Substitutions in a nanobody against a RiboL-PSP-HEPN domain-containing protein

The target is a RiboL-PSP-HEPN domain-containing protein from Pseudomonadota.

Target sequence: MTNCFVATDEFLSSLDTIETVAQSLSSPAALKPSQLASTNAISCSIIVLLSGYFESYLKNIIKEHIESINDLNKPLTIIPLNMQLKHYSGGADALVSASKKDKKLKSTSISQDLTRRLGSLDQSKYYLAWESFANTKSNPGAETISMLFSGLEIEKGWNLINDLNKSHGRLDMFLTSFIEMRNVCAHTGRHQTPPSGADLLDYIDKFRTLGGCIDMAIGVRLAEFSQP

Starting nanobody, numbered sequentially: QVQLVESGGGLVQAGGSLRLSCAASGRTSSIFVMGWFRQAPGKEREFVAAIWLNGGITYYADSVKGRFTISRDNAKNTVYLQMNSLKPEDTAVYYCAAGKRGKYPYGPKYYDYWGQGTQVTVSS

Here is the predicted structure of the unmutated complex.
């Protein structure tokens, strides 16, 4: 079964790739005391990679969503004022970042990007810059998801996600704990109590559910924008 | 490929009820949304209702809200349109449609597969 967004299909496919590695960590060979350092390093690597896949997914689904809104033949009045302002605020941030002394404006693509990101929203034709809505701040945690959803005018995003979640407990609590573990793994390359292969498979399953819930939540919002 | 077969159309008096069915076959794992459109003679095809096969979220045209109910049976790959309190202006050919994505449930452009249609006639 496909998802509402291509980004979600691609994210779930990335999780399938990791799953086979996580399965190997339950083998008797991986559980030997002489293998603990290797198993811990592999578990930390999987934690960091899962976090990276999820962060990339958040950016990709927001990109696909904003681009889908831009493809609508609707008046600018369907775009909430806060989203219009977020487009311009993101463009202003991009201008400041590009003009800093330690960043070089050596490409015509940078100039074209700034024209797009600061471009006026036309009453008859608009173009929202997706980058202005997709700032994960290198931290794809529960609070970041709340902020991203609020920027898309999806209020109480975790209530919606938890209502759609049929299979697991509180996914916001899972994600908070997961990001804490990711932070330890990313800084040290190890964790005092590394997750088992079974734990990693459980985390992958929770990310599948979370990805499906995010797909549905953003998809419903897109359908509202497309309403005649 | 996906094939869609509608059934349940016919003649009914105003105020009556009718239930349309649409059975999907073939590569049904590739579809996300199923819906109904209708076309009266001399008019453009218009959206009636849609349902996401995952999660069961439903969409309705304003003209049918409260009177029509779309539902699904995923085990049978079938969707139903229960049409109550029918009016003569509901008279049309009703088409089942299926799409790979649910981004634009109201627009026929985003539906990849179409049935042959079934006639619904509401007499006054």
């Amino acid at each position: 079964m496909t998802n509402c967004f291509v980004a979600t299909d691609e994210f779930l496919s990335s999780l399938d790739t990791i799953e086979t590695v996580a399965q190997s960590l339950s083998s008797p060979a991986a559980l030997k005391p002489s293998q603990l350092a290797s198993t811990n390093a592999i578990s930390c690597s999987i934690i960091v990679l899962l976090s990276g896949y999820f962060e990339s997914y958040l950016k990709n689904i927001i990109k696909e969503h904003i681009e889908s809104i831009n493809d609508l033949n609707k008046p600018l009045t369907i775009i909430p004022l806060n989203m219009q302002l977020k487009h311009y605020s993101g463009g202003a941030d991009a201008l400041v970042s590009a003009s800093k002394k330690d960043k070089k404006l050596k490409s015509t693509s940078i100039s074209q990007d700034l024209t797009r990101r600061l471009g006026s929203l036309d009453q008859s034709k608009y173009y929202l810059a997706w980058e202005s809505f997709a700032n994960t701040k290198s931290n794809p945690g529960a609070e970041t998801i709340s902020m991203l959803f609020s920027g898309l005018e999806i209020e109480k995003g975790w209530n919606l996600i938890n209502d759609l979640n049929k299979s697991h407990g509180r996914l916001d609590m899972f994600l908070t704990s997961f990001i804490e573990m990711r932070n330890v793994c990313a800084h040290t390359g190890r964790h005092q109590t590394p997750p088992s292969g079974a734990d990693l498979l459980d985390y992958i399953d929770k990310f599948r559910t979370l990805g499906g819930c995010i797909d549905m939540a953003i998809g419903v919002r897109l359908a509202e924008f497309s309403q005649p | 490929q996906v094939q869609l077969v509608e059934s349940g159309g016919g003649l009914v008096q105003a105020g009556g009820s009718l239930r349309l069915s649409c059975a999907a076959s073939g590569r049904t794992s590739s579809i996300f949304v199923m819906g109904w459109f209708r076309q009266a003679p001399g008019k453009e095809r218009e959206f009636v209702a849609a349902i996401w096969l995952n999660g069961g979220i439903t969409y309705y045209a304003d003209s049918v809200k409260g009177r029509f109910t779309i539902s699904r049976d995923n085990a049978k790959n079938t969707v139903y349109l229960q049409m109550n309190s029918l009016k003569p202006e509901d008279t049309a050919v009703y088409y089942c449609a299926a799409g790979k994505r649910g981004k634009y449930p109201y627009g026929p452009k985003y539906y990849d597969y179409w049935g042959q249609g079934t006639q619904v006639t509401v007499s006054s």

All structures and outcomes here are computed rather than measured, with each effect drawn from a comparison of predicted interfaces.

The first variant combines Gly102→Tyr and Pro105→Asn in the binder's CDR3. Gly102 grazes target Cys4, and Pro105 rests on target Ala223. The resulting binder is predicted to be far looser than the starting design, which remains the working design. No reliable pose emerges. Glycine and proline both shape loops, so either replacement could distort CDR3.

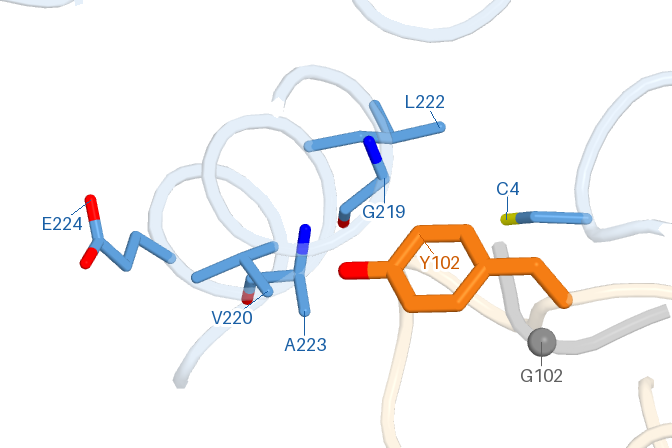
Gly102→Tyr overlaid on the earlier pose near target Cys4, Leu222 and Ala223, with the old side chain gray, the new one orange and target residues blue. Only one of the repeated predictions is pictured each time, with dashes for its possible hydrogen bonds; only those that persist from model to model count as bonds in the text.

In CDR2, Asn54→Asp and Ile57→Ser replace residues lying against target Met1 and Met216, respectively. Predicted recognition of the target is much poorer, and the pair is dropped. The model cannot place this binder with confidence. A charge and a small hydroxyl group are plausibly poor partners for the greasy methionine side chains.

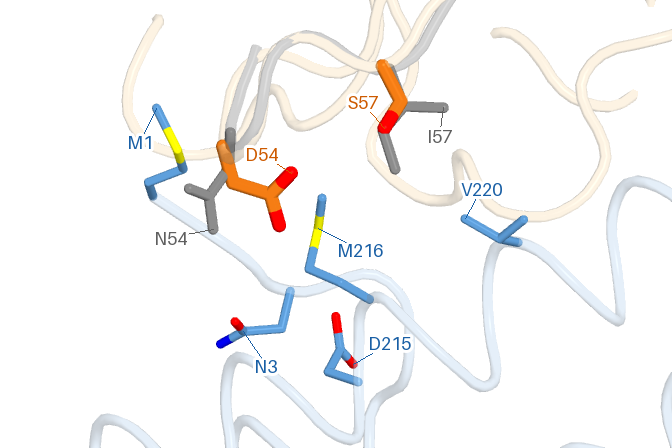
Asn54→Asp and Ile57→Ser overlaid on the earlier pose near target Met1, Asp215 and Met216.

Gly102→Asp comes with Tyr106→Phe, at a CDR3 position that covers the target's last residues, Ser226, Gln227 and Pro228. Per the model, these substitutions probably lower affinity sharply, and neither is kept. The pose is uncertain. Phenylalanine preserves the ring, which casts some suspicion on the aspartate, though the lost hydroxyl may also matter.

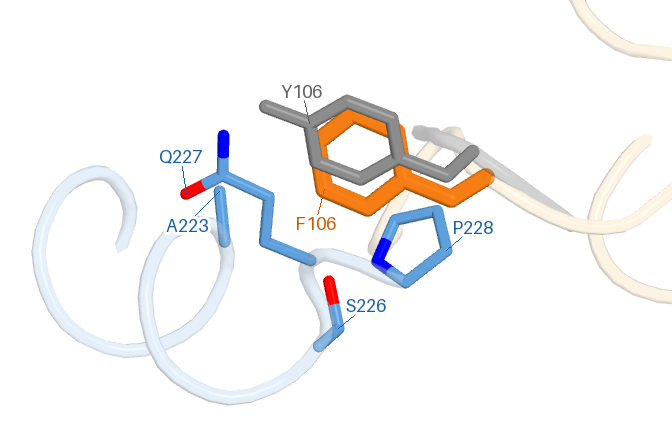
Tyr106→Phe overlaid on the earlier pose beside target Ser226, Gln227 and Pro228.

Trp52→Leu and Tyr106→Ser alter the binder's CDR2 contact with target Cys4, Met216, Gly219 and Val220, along with its contact with the target's tail. This variant is expected to engage the target far less strongly than the working design and is set aside. With no trustworthy pose to inspect, a tentative explanation is that removing both aromatic rings sacrifices too much packing.

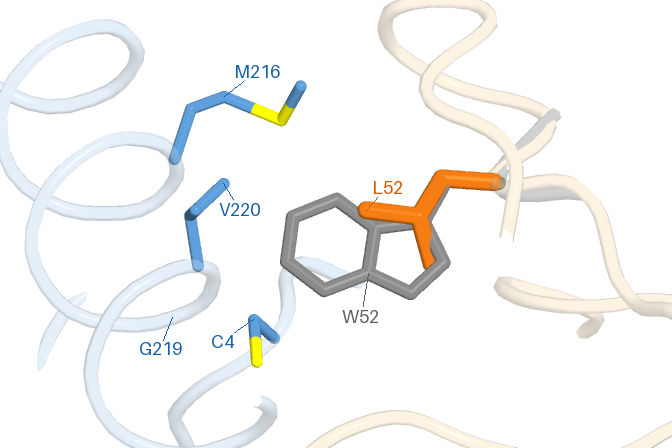
Trp52→Leu overlaid on the earlier pose near target Cys4, Met216, Gly219 and Val220.

Next come Ile31→Leu in CDR1 and Lys103→Tyr in CDR3. Ile31 brushes target Met1 and Thr2, while Lys103 lies against target Phe5, Glu64 and Leu222 and forms a salt bridge with Glu64. The binder is predicted to be tighter and becomes the working design. Leu31 only skims Thr2, but Tyr103 keeps the lysine's packing partners and hydrogen-bonds to Glu64. Binder Arg101 gains packing and a backbone hydrogen bond with target Phe5, and binder Gly102 bonds to the target's Cys4 backbone, although binder Trp52 leaves Cys4. A ring with a polar tip seems suited to this partly hydrophobic, partly acidic site, but its contribution is not isolated.

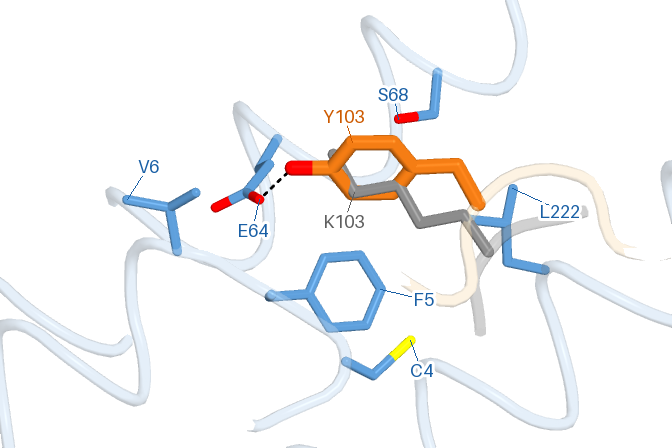
Lys103→Tyr among target Phe5, Glu64 and Leu222.

Tyr59→Phe changes a CDR2 residue resting on target Ala223, and Tyr103→Gly removes the ring beside target Phe5, Glu64 and Leu222. Modelled recognition is poorer, so both tyrosines stay. Phe59 still meets Ala223. Gly103 gives up the tyrosine's contacts and makes a backbone hydrogen bond to target Ser226, while binder Tyr104 bonds to target Ser68. The recently gained contacts of binder Arg101 and Gly102 disappear, suggesting that the ring at 103 helps seat the neighboring loop.

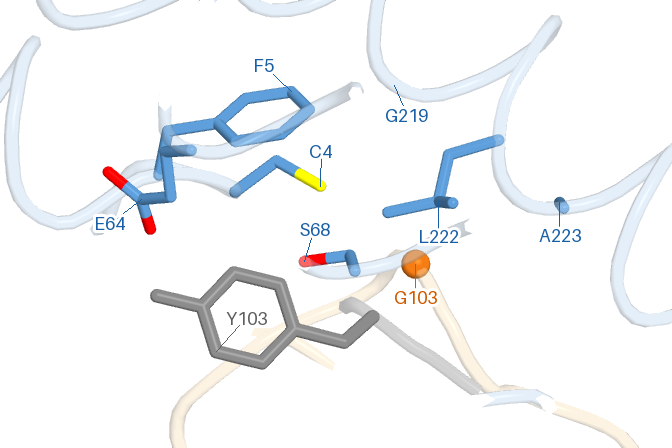
Tyr103→Gly with target Phe5, Glu64 and Leu222.

Ile57→Tyr and Pro105→Glu change the binder residues touching target Met216 and Ala223. The model suggests a steep fall in affinity, and the working design stands. No convincing pose is found. Tyrosine may crowd the methionine, or glutamate may loosen the loop and put a charge against a nonpolar spot.

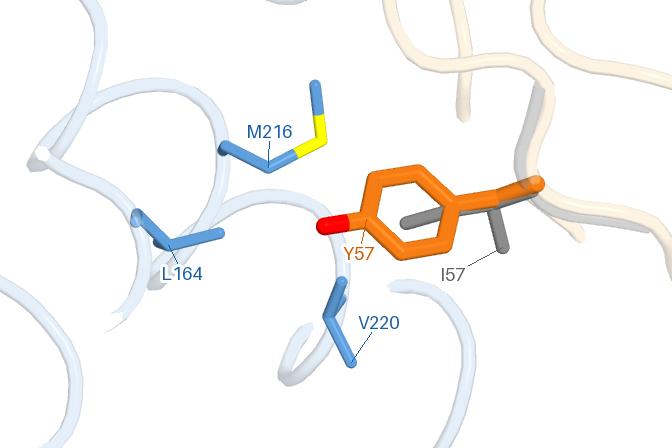
Ile57→Tyr overlaid on the earlier pose near target Leu164, Met216 and Val220.

Tyr104→Phe is paired with Tyr106→Leu. In the working design, Tyr104 packs against target Leu72 and Ser226, while Tyr106 covers the target's tail and hydrogen-bonds to Gln227. Predicted engagement is much weaker, and the pair is discarded. The binder's placement is unresolved, but neither new side chain can hydrogen-bond, which may be costly along this partly polar surface.

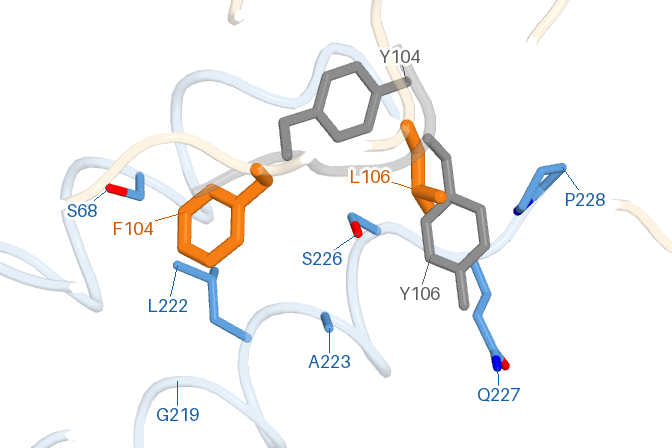
Tyr104→Phe and Tyr106→Leu overlaid on the earlier pose near target Ser68, Ser226, Gln227 and Pro228.

Tyr103→Met and Lys109→Ser replace CDR3 residues that form, respectively, a hydrogen bond to target Glu64 and a salt bridge with target Asp71. The result is a far looser binder in the prediction, and it is not retained. The pose is unreliable. Since even glycine at 103 permits a pose, the combined loss of partners for both acids may be the problem.

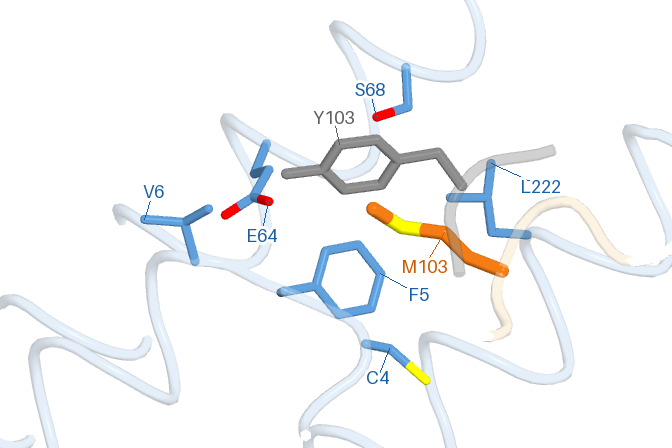
Tyr103→Met near target Phe5, Glu64 and Leu222.

Trp52→Phe shrinks the binder ring lying on target Met216, Gly219 and Val220, while Lys100→Arg changes a CDR3 residue that skims target Thr2 and Asn3. Computed recognition is better, and both substitutions enter the working design. Phe52 only brushes Met216, and Arg100 remains as marginal as the lysine. Binder Lys109 gains a hydrogen bond to the backbone of target Asp71, while binder Gly102 loses its bond to target Cys4. These contacts do not readily explain the gain.

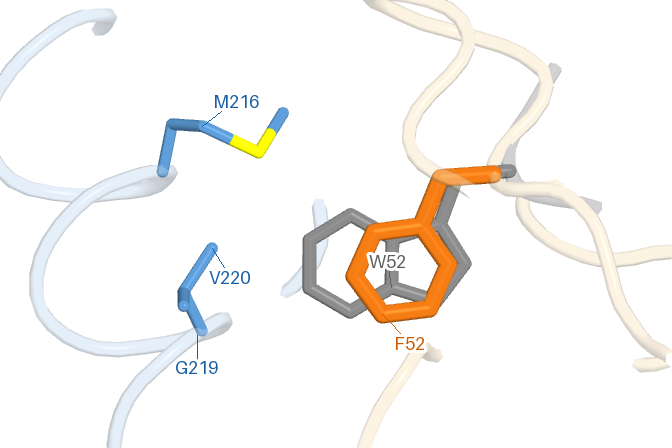
Trp52→Phe beside target Met216, Gly219 and Val220.

Gly102→Ser and Tyr103→Arg alter adjacent binder residues, one grazing target Cys4 and the other contacting target Phe5, Glu64 and Leu222. According to the model, affinity probably drops greatly, and neither substitution is carried forward. There is no dependable pose. Positive charge alone is an unlikely cause, since lysine is tolerated at 103. Every replacement of Gly102 has fared badly, hinting at tight space or a special backbone shape, though each came with another substitution.

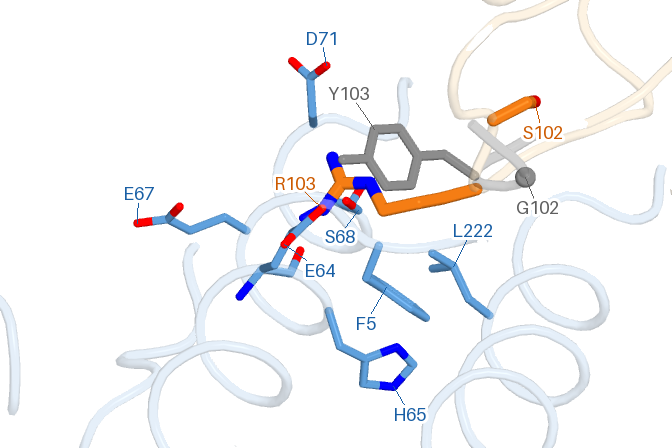
Tyr103→Arg and Gly102→Ser overlaid on the earlier pose, with target Phe5, Glu64, Ser68 and Leu222.

Tyr104→Phe returns, now with Pro108→Ala. Tyr104 currently packs against target Leu72 and Ser226 and hydrogen-bonds to the Leu72 backbone, whereas Pro108 has no stable target contact. The variant is predicted to engage far less strongly than the working design and is dropped. Phe104 adds packing on target Ser68 and Leu222 but loses the hydrogen bond, and binder Phe52 settles on target Met216. Ala108 makes no lasting contact. Binder Lys109 releases target Asp71, and binder Arg101 loses its bond to target Phe5. Extra packing apparently cannot replace these polar links, although losing the proline may also unsettle the loop.

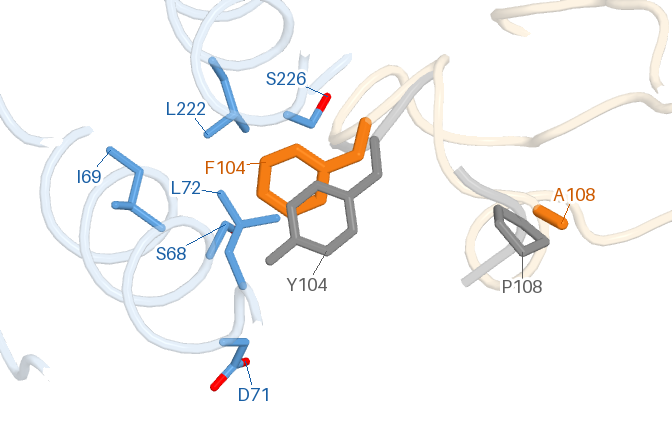
Tyr104→Phe and Pro108→Ala, with target Ser68, Asp71, Leu72, Leu222 and Ser226.

Tyr104→His changes the same ring beside target Leu72 and Ser226, together with Gly107→Leu at a CDR3 position lacking steady contact. The modelled binder is tighter and takes over as the working design. His104 hydrogen-bonds to the backbone of target Ser68 and packs against Leu72, Leu222 and Ser226, which Leu107 also reaches. Binder Lys109 loses its backbone hydrogen bond to target Asp71 but keeps the salt bridge. Unlike phenylalanine, histidine offers both a ring and a hydrogen-bond donor, which may explain the gain, as may the leucine's added surface.

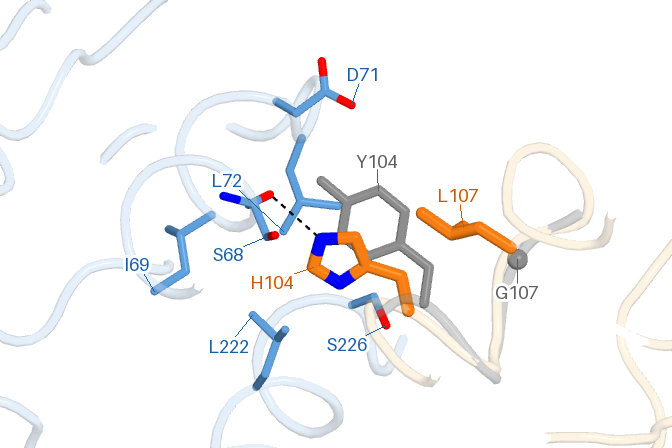
Tyr104→His and Gly107→Leu near target Ser68, Leu72, Leu222 and Ser226.

Ser30→Asn in CDR1 accompanies Tyr110→Leu in CDR3. Ser30 lightly touches target Thr2, and Tyr110 hydrogen-bonds to target Asp71. Predicted recognition is poorer, leaving the working design unchanged. Asn30 makes a backbone hydrogen bond to Thr2, but Leu110 has no persistent contact. Losing the bond to Asp71 probably outweighs the addition at the target's N-terminus.

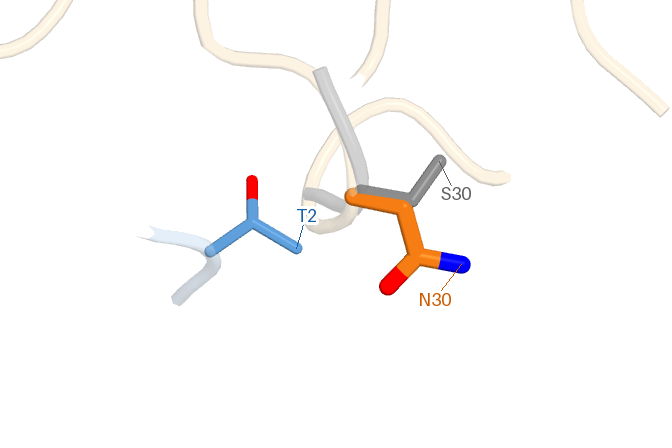
Ser30→Asn beside target Thr2.

The best design overall carries Ile31→Leu, Trp52→Phe, Lys100→Arg, Lys103→Tyr, Tyr104→His and Gly107→Leu. It is predicted to be far better than the start, with a confidently modelled interface.

Final sequence: QVQLVESGGGLVQAGGSLRLSCAASGRTSSLFVMGWFRQAPGKEREFVAAIFLNGGITYYADSVKGRFTISRDNAKNTVYLQMNSLKPEDTAVYYCAAGRRGYHPYLPKYYDYWGQGTQVTVSS

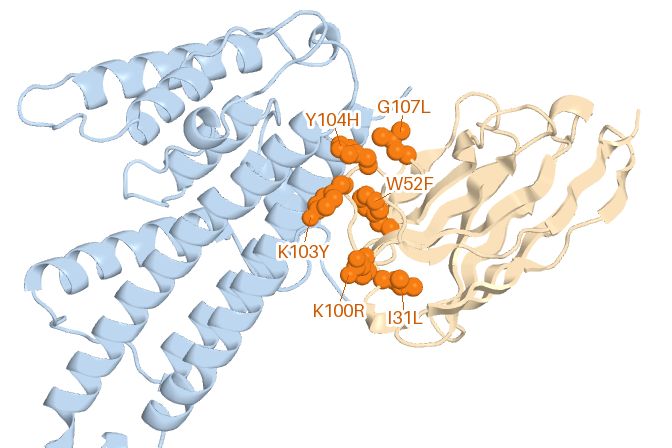
The final complex, with the target pale blue, the binder pale orange and side chains that differ from the start as orange spheres.

For this target, the predictions favor a CDR3 that combines packing with polar contacts. Binder Arg101 pairs with target Asp9 and, along with Gly102, bonds to the target's N-terminal backbone. Position 103 does best with tyrosine, reaching target Phe5, Leu222 and Glu64, and position 104 with a ring that can donate a hydrogen bond near target Ser68 and Leu72. Binder Pro105, Tyr106 and Leu107 cover the target's C-terminal end, while Lys109 and Tyr110 supply charge and a hydroxyl for target Asp71. Outside CDR3, binder Ser29 bonds to the target's N-terminal backbone, Phe32, Asn54 and Ile57 surround target Met216, and Tyr59 rests on target Ala223.

The predictions disfavor replacing binder Gly102 or Pro105, removing the rings at 52, 103 or 106, putting phenylalanine at 104, making the methionine contacts more polar, or stripping target Asp71 of its partners. Because all substitutions come in pairs, each single-position preference remains an inference.